Engineer: The target is a DUF4468 domain-containing protein from Bacteroidota.

Target sequence: MIMKKTILTISLLVAISINIVGQNDTGFNSVPVVNGKVVFEQFIITNPDYSADQNYAQLQKWVKSRYSGSPLLSGIRFDEKSNFVTVSAAANLVLPVNSAGVREEMIINYRFDATMTGAGCMVVIRDITYQSPKKDGDSFFSKKYTAEQTITDSSVNTPGAEGELRSNLRKASLDFFNGLYSEFNSLF

Starting minibinder: MDRKALAQLAFQIYRQLRDEILAMSDPKDGIKFFSPEYLNPLGMTFPEVVEKAVEKAEKKLAAQ

Modelled complex:
């Protein structure tokens, strides 16, 4: 195992102390906390044959295609001077089946930020919140809850149905963000 | 230059810079670190922090 605390003992192609992140398409298997906030950060390797401006243009195209016309989009902002983009959006999560045989559904709200450089793209997912979909029934998340309140290691360590819900929400969230990162990685 | 090595080192340096900058910051301003318009205590925006991390990684690998 390499010394980095976020790395498991896996060697696929060329496993050096600094290569694991670039080859690890699994993304996140835990919920990072930075200064008390849940923030998913990843530096994505980009094609060295293209400039930062060229890769940024590809990123713009993807963002427009991925989010344009979506009823769950809150906003897109491009900053061409810094090759920066931010997206505020929502998605529907279907949680794993719980012990009562039920698949809960949640709306996840998130902010996706990307900064393109000549060496790669820094991706940050932040401002994550959850709420129940508008349906006839009640749920534990009829109001808006933060990721800090629900999916952190300490938050899921809660007994009973609440802990099960938080654990399932965490699993669904990780799957969603890893899927989003996989889409992003395929661009370059 | 090994692009994977560069990206991994840039990310490591980025996290170090982020942690140093956040340690200088008022705790309630921490989330502003990620905003492209916010000037942190070192006078840098978030994109500038990312670019600096890449620059430092490039210099370090070039010296090897």
């Amino acid at each position: 195992m390499i010394m980095k605390k976020t790395i498991l003992t896996i060697s696929l192609l060329v496993a050096i102390s600094i290569n694991i992140v670039g080859q690890n398409d699994t993304g996140f298997n835990s919920v990072p906390v930075v200064n008390g906030k849940v923030v998913f950060e990843q530096f994505i390797i980009t094609n060295p044959d293209y400039s930062a401006d060229q890769n940024y243009a590809q990123l713009q195209k993807w963002v427009k295609s991925r989010y344009s016309g979506s009823p769950l989009l809150s906003g897109i902002r491009f900053d061409e001077k810094s090759n920066f983009v931010t997206v505020s959006a929502a998605a529907n999560l279907v949680l794993p089946v719980n012990s009562a045989g039920v698949r809960e559904e949640m709306i996840i709200n998130y902010r996706f930020d990307a900064t393109m450089t000549g060496a790669g793209c820094m991706v940050v997912i932040r401002d994550i919140t959850y709420q129940s979909p508008k349906k006839d029934g009640d749920s534990f998340f009829s109001k808006k809850y933060t990721a800090e309140q629900t999916i952190t290691d300490s938050s899921v360590n809660t007994p009973g149905a609440e802990g099960e819900l938080r654990s399932n929400l965490r699993k669904a969230s990780l799957d969603f963000f890893n899927g989003l990162y996989s889409e992003f990685n395929s661009l370059f | 230059m090994d692009r994977k090595a560069l990206a991994q080192l840039a990310f490591q340096i980025y996290r170090q810079l982020r942690d140093e900058i956040l340690a200088m910051s008022d705790p309630k301003d921490g989330i502003k670190f990620f905003s492209p318009e916010y000037l942190n205590p070192l006078g840098m925006t978030f994109p500038e922090v990312v670019e600096k991390a890449v620059e430092k990684a490039e210099k370090k690998l070039a010296a090897q």

Analyst: Every structure and binding outcome here comes from prediction, not measurement.

Engineer: What happens with leucine in place of Glu51, in the binder's third helix?

Analyst: Predicted binding is greatly reduced. Glu51 rests against the target's Thr117, whereas the leucine mutant has no reliable docked position. The site may prefer a polar side chain to a purely hydrophobic one. The starting design remains the incumbent.

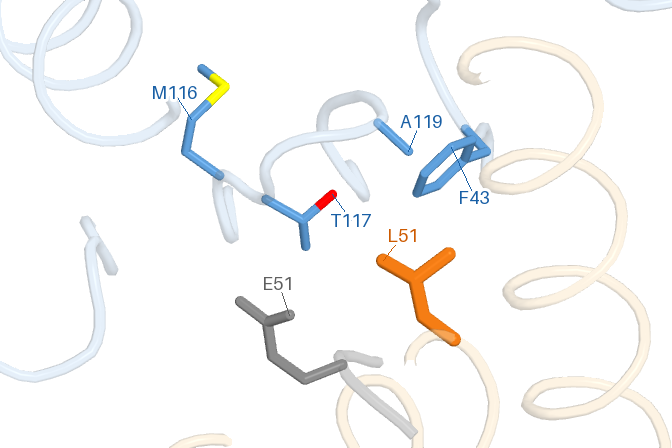
Leucine in place of Glu51 near target Met116 and Thr117, with the old side chain gray, the new one orange and target residues blue. Throughout, dashed lines are the polar contacts of just the one model drawn; the text follows the consensus of the predictions, so the two can differ.

Engineer: And aspartate in place of Lys4, in the first helix?

Analyst: Predicted binding is essentially unchanged, so lysine stays. Lys4 touches the target's Ile45, while the shorter, oppositely charged aspartate finds no lasting partner. That contact seems dispensable.

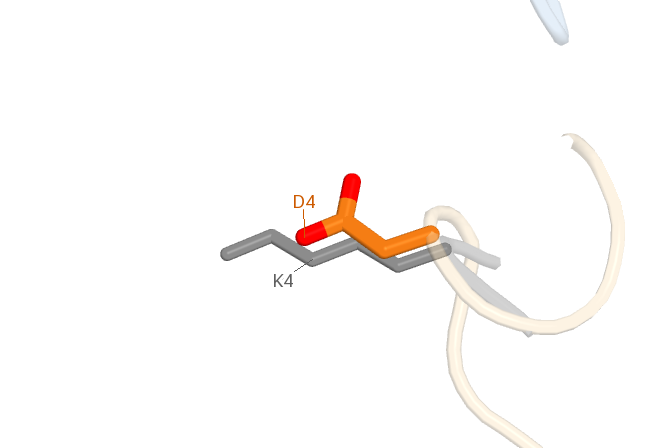
Aspartate in place of the binder's Lys4.

Engineer: What about isoleucine in place of Gln12, in the same helix?

Analyst: That mutant ranks far lower and is dropped. Gln12 has no consistent contact with the target, yet with isoleucine the binder cannot be placed with confidence. The contacts don't explain this loss.

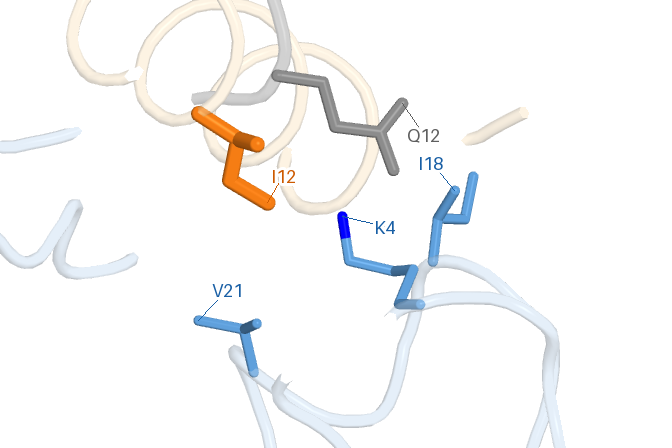
Isoleucine in place of Gln12, with the target's Lys4, Ile18 and Val21.

Engineer: How does phenylalanine in place of Gly30 fare, in the second helix?

Analyst: It is predicted to bind better and becomes the incumbent. Glycine only grazes the target's Asn35, but the ring lies against target loop residues Val34, Asn35, Lys37 and Val39, probably burying surface that glycine leaves open. The binder also shifts, bringing its Leu22 onto target Asn35 and easing its Ile31 away from target Arg126.

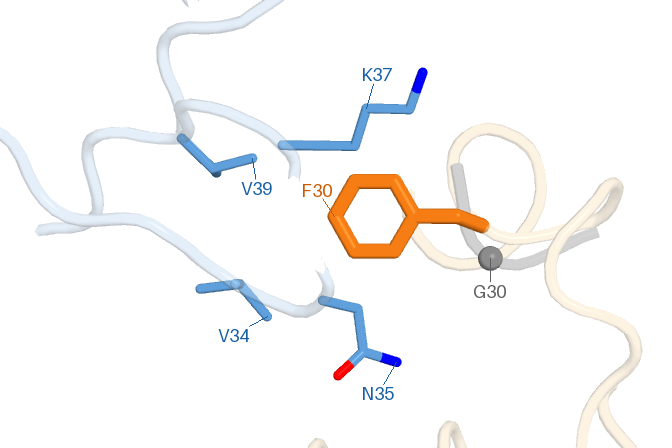
Phenylalanine in place of Gly30, with the target's Val34, Asn35, Lys37 and Val39.

Engineer: What does serine in place of Pro36 do, in the loop after that helix?

Analyst: It brings a large predicted loss, so proline stays. Pro36 sits against Phe84 on a target strand, and the serine mutant has no dependable binding arrangement. Serine is more polar and flexible, so both the packing and the loop's shape may suffer.

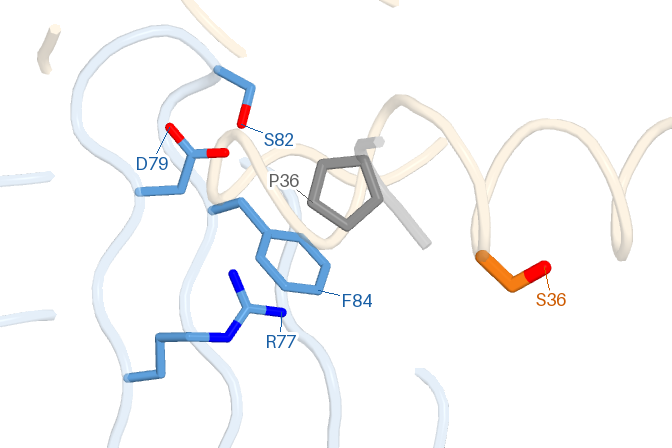
Serine in place of Pro36, with the target's Asp79 and Phe84.

Engineer: And valine in place of Arg3, early in the first helix?

Analyst: The mutant ranks far worse and is set aside. Arg3 hydrogen-bonds to the target backbone at Thr46 and Ala119 and touches target Pro48. With valine, the modelled complex is unreliable. A short, branched side chain may fail to reach those loops, and it also suits a helix poorly.

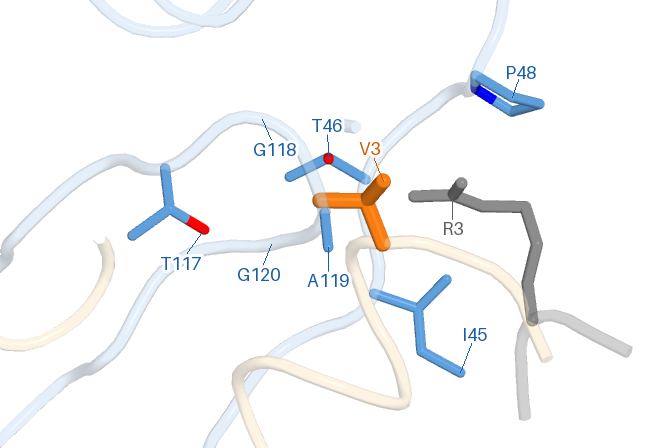
Valine in place of Arg3, with the target's Thr46, Pro48 and Ala119.

Engineer: How about glutamine in place of Glu51?

Analyst: Predicted binding is improved, and the change joins Phe30 in the incumbent. Glutamine keeps the contact with target Thr117, although the binder's Val50 loses its own. Binder Arg3 adds a hydrogen bond to target Thr46, and binder Phe11 reaches target Gln42. Given the leucine result, the benefit may come from shedding the charge while staying polar.

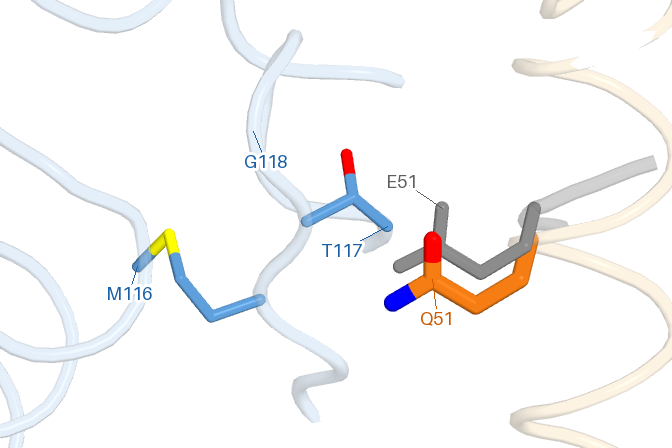
Glutamine in place of Glu51, with the target's Met116, Thr117 and Gly118.

Engineer: What comes of tyrosine in place of Pro47, in the third helix?

Analyst: It is predicted to bind much worse, and the incumbent stands. Pro47 nestles against the target's Ser82 and Thr115, while the tyrosine mutant yields no convincing complex. The large ring probably doesn't fit where compact proline does.

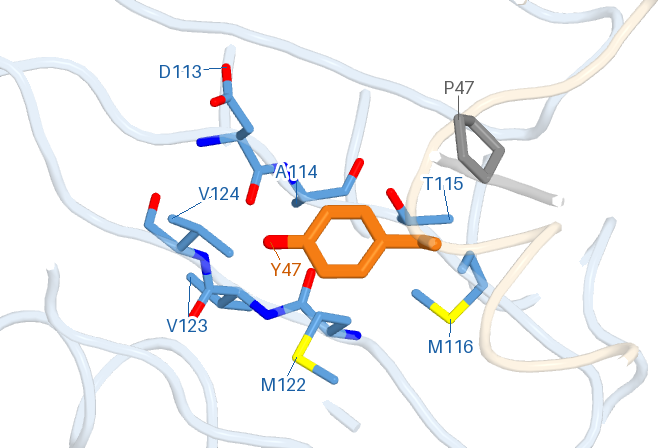
Tyrosine in place of Pro47, with the target's Asp113, Thr115 and Met122.

Engineer: And phenylalanine in place of Pro36, back in the loop?

Analyst: That ranks far below the incumbent. Proline's contact with target Phe84 gives way to a binder with no trustworthy placement. Aromatic rings can stack, but hydrophobicity alone apparently cannot replace proline's shape or its restraint on the backbone.

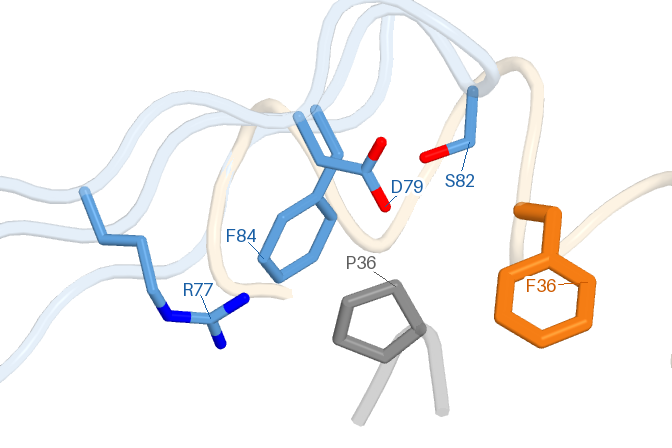
Phenylalanine in place of Pro36, with the target's Ser82 and Phe84.

Engineer: What about lysine in place of Tyr14, in the first helix?

Analyst: The predicted loss is large, so tyrosine stays. Tyr14 hydrogen-bonds to target Glu41 and lies against both it and target Met122. The lysine mutant cannot be docked reliably. Lysine could in principle pair with glutamate, which suggests that the ring's packing and the hydroxyl's position matter more than an opposite charge.

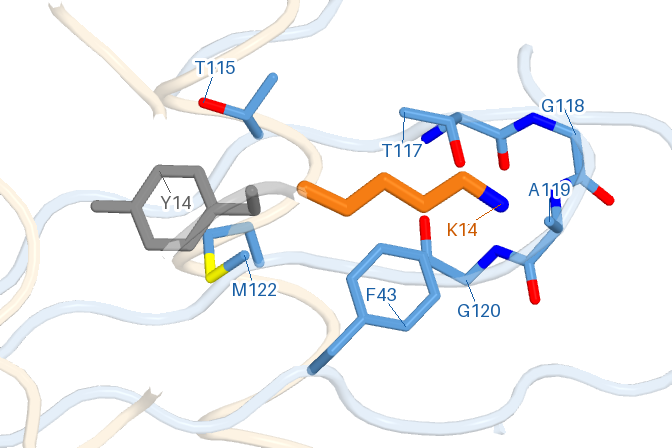
Lysine in place of Tyr14, with the target's Phe43, Thr117 and Met122.

Engineer: How does glutamine in place of Pro47 compare?

Analyst: It ranks lower and isn't kept. Glutamine retains proline's contacts with target Ser82 and Thr115 and adds hydrogen bonds to the target backbone at Ser82 and Met116. However, the binder moves, and its Arg3 loses its hold on target Ala119 and one hydrogen bond to target Thr46. Despite some new packing elsewhere, the longer side chain seems to seat the binder less well.

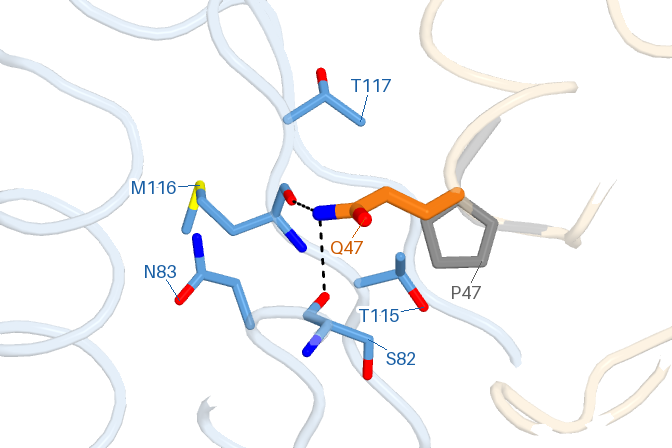
Glutamine in place of Pro47, with the target's Ser82, Thr115 and Met116.

Engineer: And glutamine in place of Arg3?

Analyst: The ranking hardly moves, and arginine stays. Glutamine still touches target Pro48 but gives up the hydrogen bonds to target Thr46, Gly118 and Ala119. Those bonds therefore look dispensable, and losing them is unlikely to explain either the valine result here or the previous mutant. A long, polar, helix-friendly side chain may be enough.

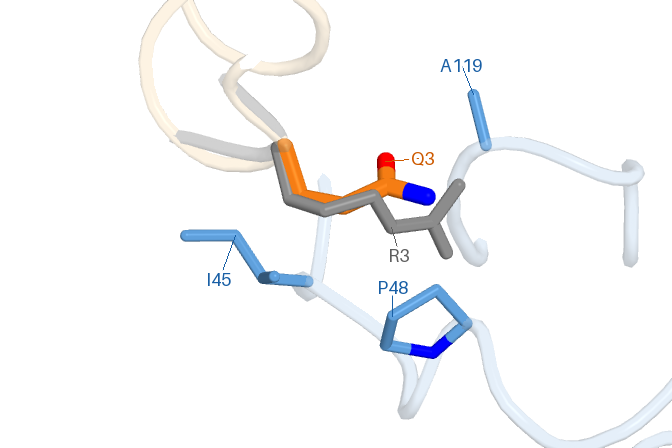
Glutamine in place of Arg3, with the target's Ile45, Pro48 and Ala119.

Engineer: What does tryptophan in place of Phe34 do, in the second helix?

Analyst: Predicted binding is about the same, so phenylalanine is retained. Both rings contact the target's Val39, Val124 and Arg126. Tryptophan also reaches target Val34 and hydrogen-bonds to target Glu41, but the binder's Phe30 comes off target Val34 and Val39. The two binder rings may be competing for one patch.

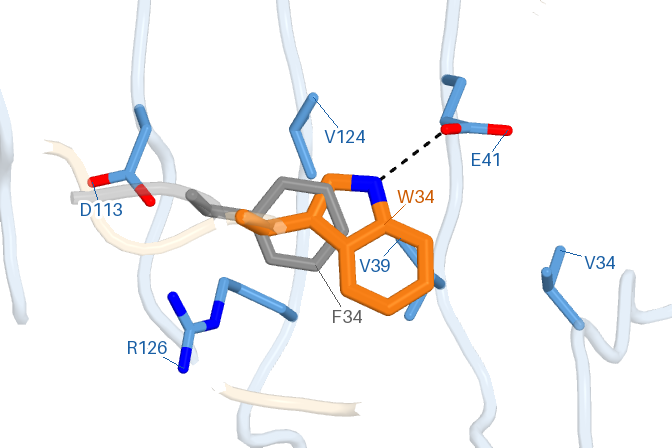
Tryptophan in place of Phe34, with the target's Val34, Val39, Glu41, Val124 and Arg126.

Engineer: And tryptophan in place of Pro36?

Analyst: Predicted binding is sharply reduced, and the change is discarded. The contact with target Phe84 disappears, tryptophan finds no stable partner, and the binder shifts. With serine and both aromatics faring so poorly, this loop appears to depend on proline's geometry.

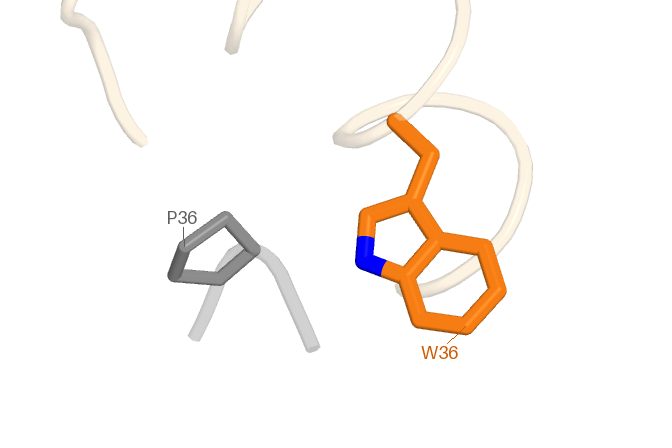
Tryptophan in place of the binder's Pro36.

Engineer: What about arginine in place of Leu22, in the first helix?

Analyst: This mutant is predicted to bind worse than the incumbent. Either side chain touches target Asn35, but with arginine the binder's Phe30 loses target Lys37 and Val39. A long, positive side chain may sit poorly beside a loop that already carries a lysine.

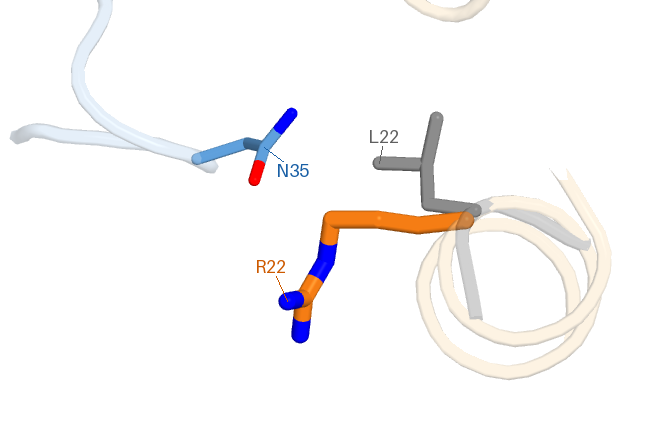
Arginine in place of Leu22, with the target's Asn35.

Engineer: How does leucine in place of Phe34 fare?

Analyst: It gives a predicted loss, so Phe34 stays. Leucine keeps target Val124 and Arg126 but no longer reaches target Val39. Since tryptophan is tolerated, spanning this patch seems to take a broad aromatic side chain.

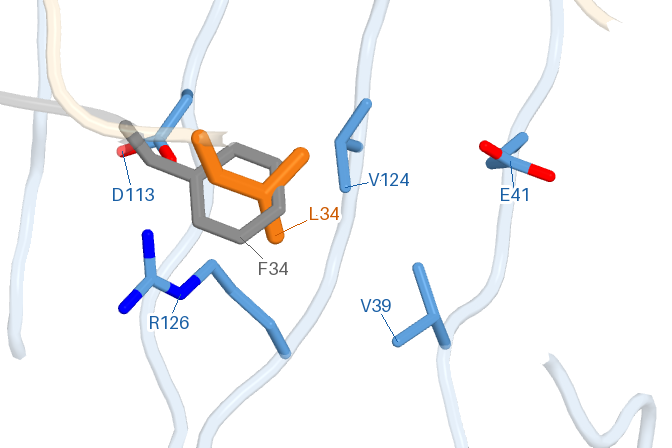
Leucine in place of Phe34, with the target's Val39, Val124 and Arg126.

Engineer: And glutamine in place of Leu22?

Analyst: It ranks about level with the incumbent and isn't adopted. A hydrogen bond to target Asn35 replaces leucine's packing there. As the binder shifts, its Phe30 loses target Val34 and Lys37, while its Ile31 and Ser35 pick up target Arg126. These gains and losses may cancel.

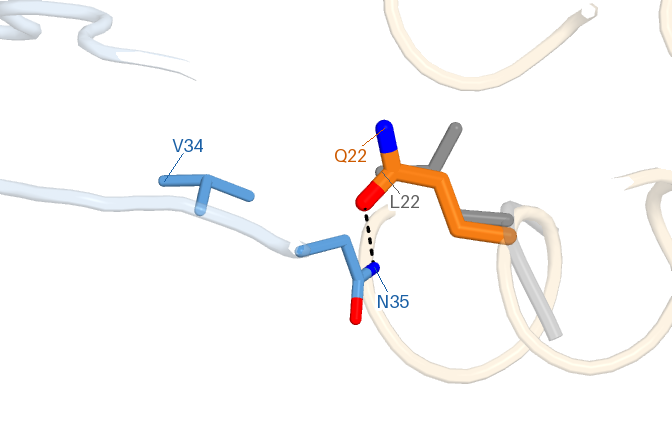
Glutamine in place of Leu22, with the target's Val34 and Asn35.

Engineer: What happens with aspartate in place of Ile31, in the second helix?

Analyst: The mutant ranks higher and becomes the incumbent. Isoleucine only brushes the target's Arg126 and Asp127, whereas aspartate forms a salt bridge with Arg126. That attraction presumably outweighs repulsion from nearby Asp127. Meanwhile, binder Phe46 trades target Met122 and Val124 for Thr115, and binder Pro47 gains target Phe84.

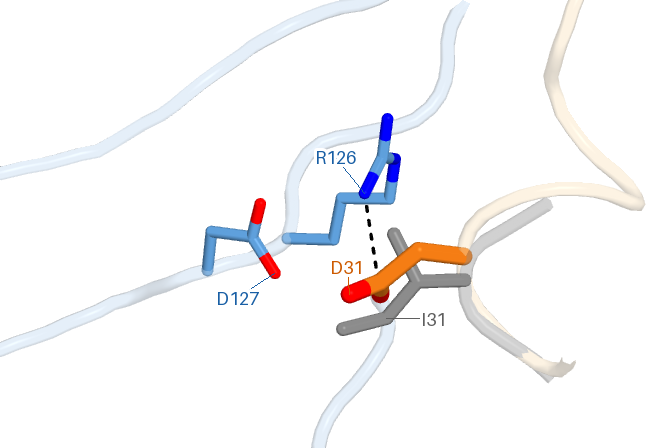
Aspartate in place of Ile31, with the target's Arg126 and Asp127.

Engineer: Which design ranks best overall?

Analyst: The one combining phenylalanine in place of Gly30, aspartate in place of Ile31 and glutamine in place of Glu51. It is predicted to bind far better than the start, and its interface is modelled with confidence.

Its sequence: MDRKALAQLAFQIYRQLRDEILAMSDPKDFDKFFSPEYLNPLGMTFPEVVQKAVEKAEKKLAAQ

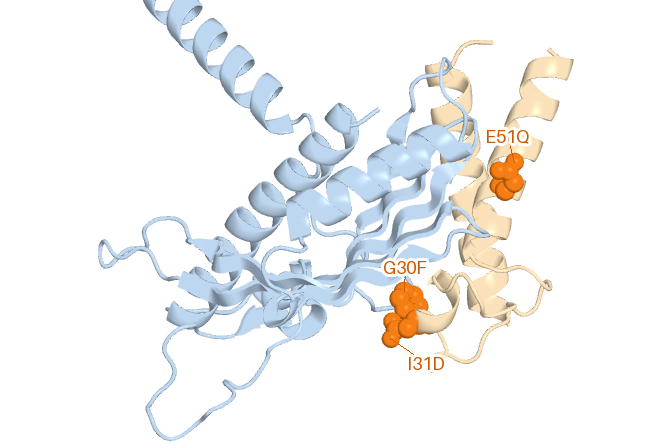
The whole final complex, with the target pale blue, the binder pale orange and the side chains that differ from the start as orange spheres.

Engineer: So what does this target want from a binder?

Analyst: The predictions favor hydrophobic cover over its strands and neighboring loops, with well-placed polar partners. On the binder, that means phenylalanine at position 30 against the target loop from Val34 to Val39, an aromatic ring at 34 across target Val39, Val124 and Arg126, and tyrosine at 14 meeting target Glu41 and Met122. They also favor aspartate at 31 to pair with target Arg126, and neutral, polar glutamine at 51 beside target Thr117. The binder's Ala7, Phe11 and Val54 cover target Phe43, and its Arg18 pairs with target Glu41, though no mutant tests those positions.

Proline is preferred at binder positions 36 and 47. Position 3 accepts arginine or glutamine, and 22 accepts leucine or glutamine. The predictions argue against replacing either proline, and against valine at 3, isoleucine at 12, lysine at 14, arginine at 22 and leucine at 34 or 51. Extra hydrogen bonds alone don't ensure a predicted gain, so each new contact has to be weighed against what the rest of the binder gives up.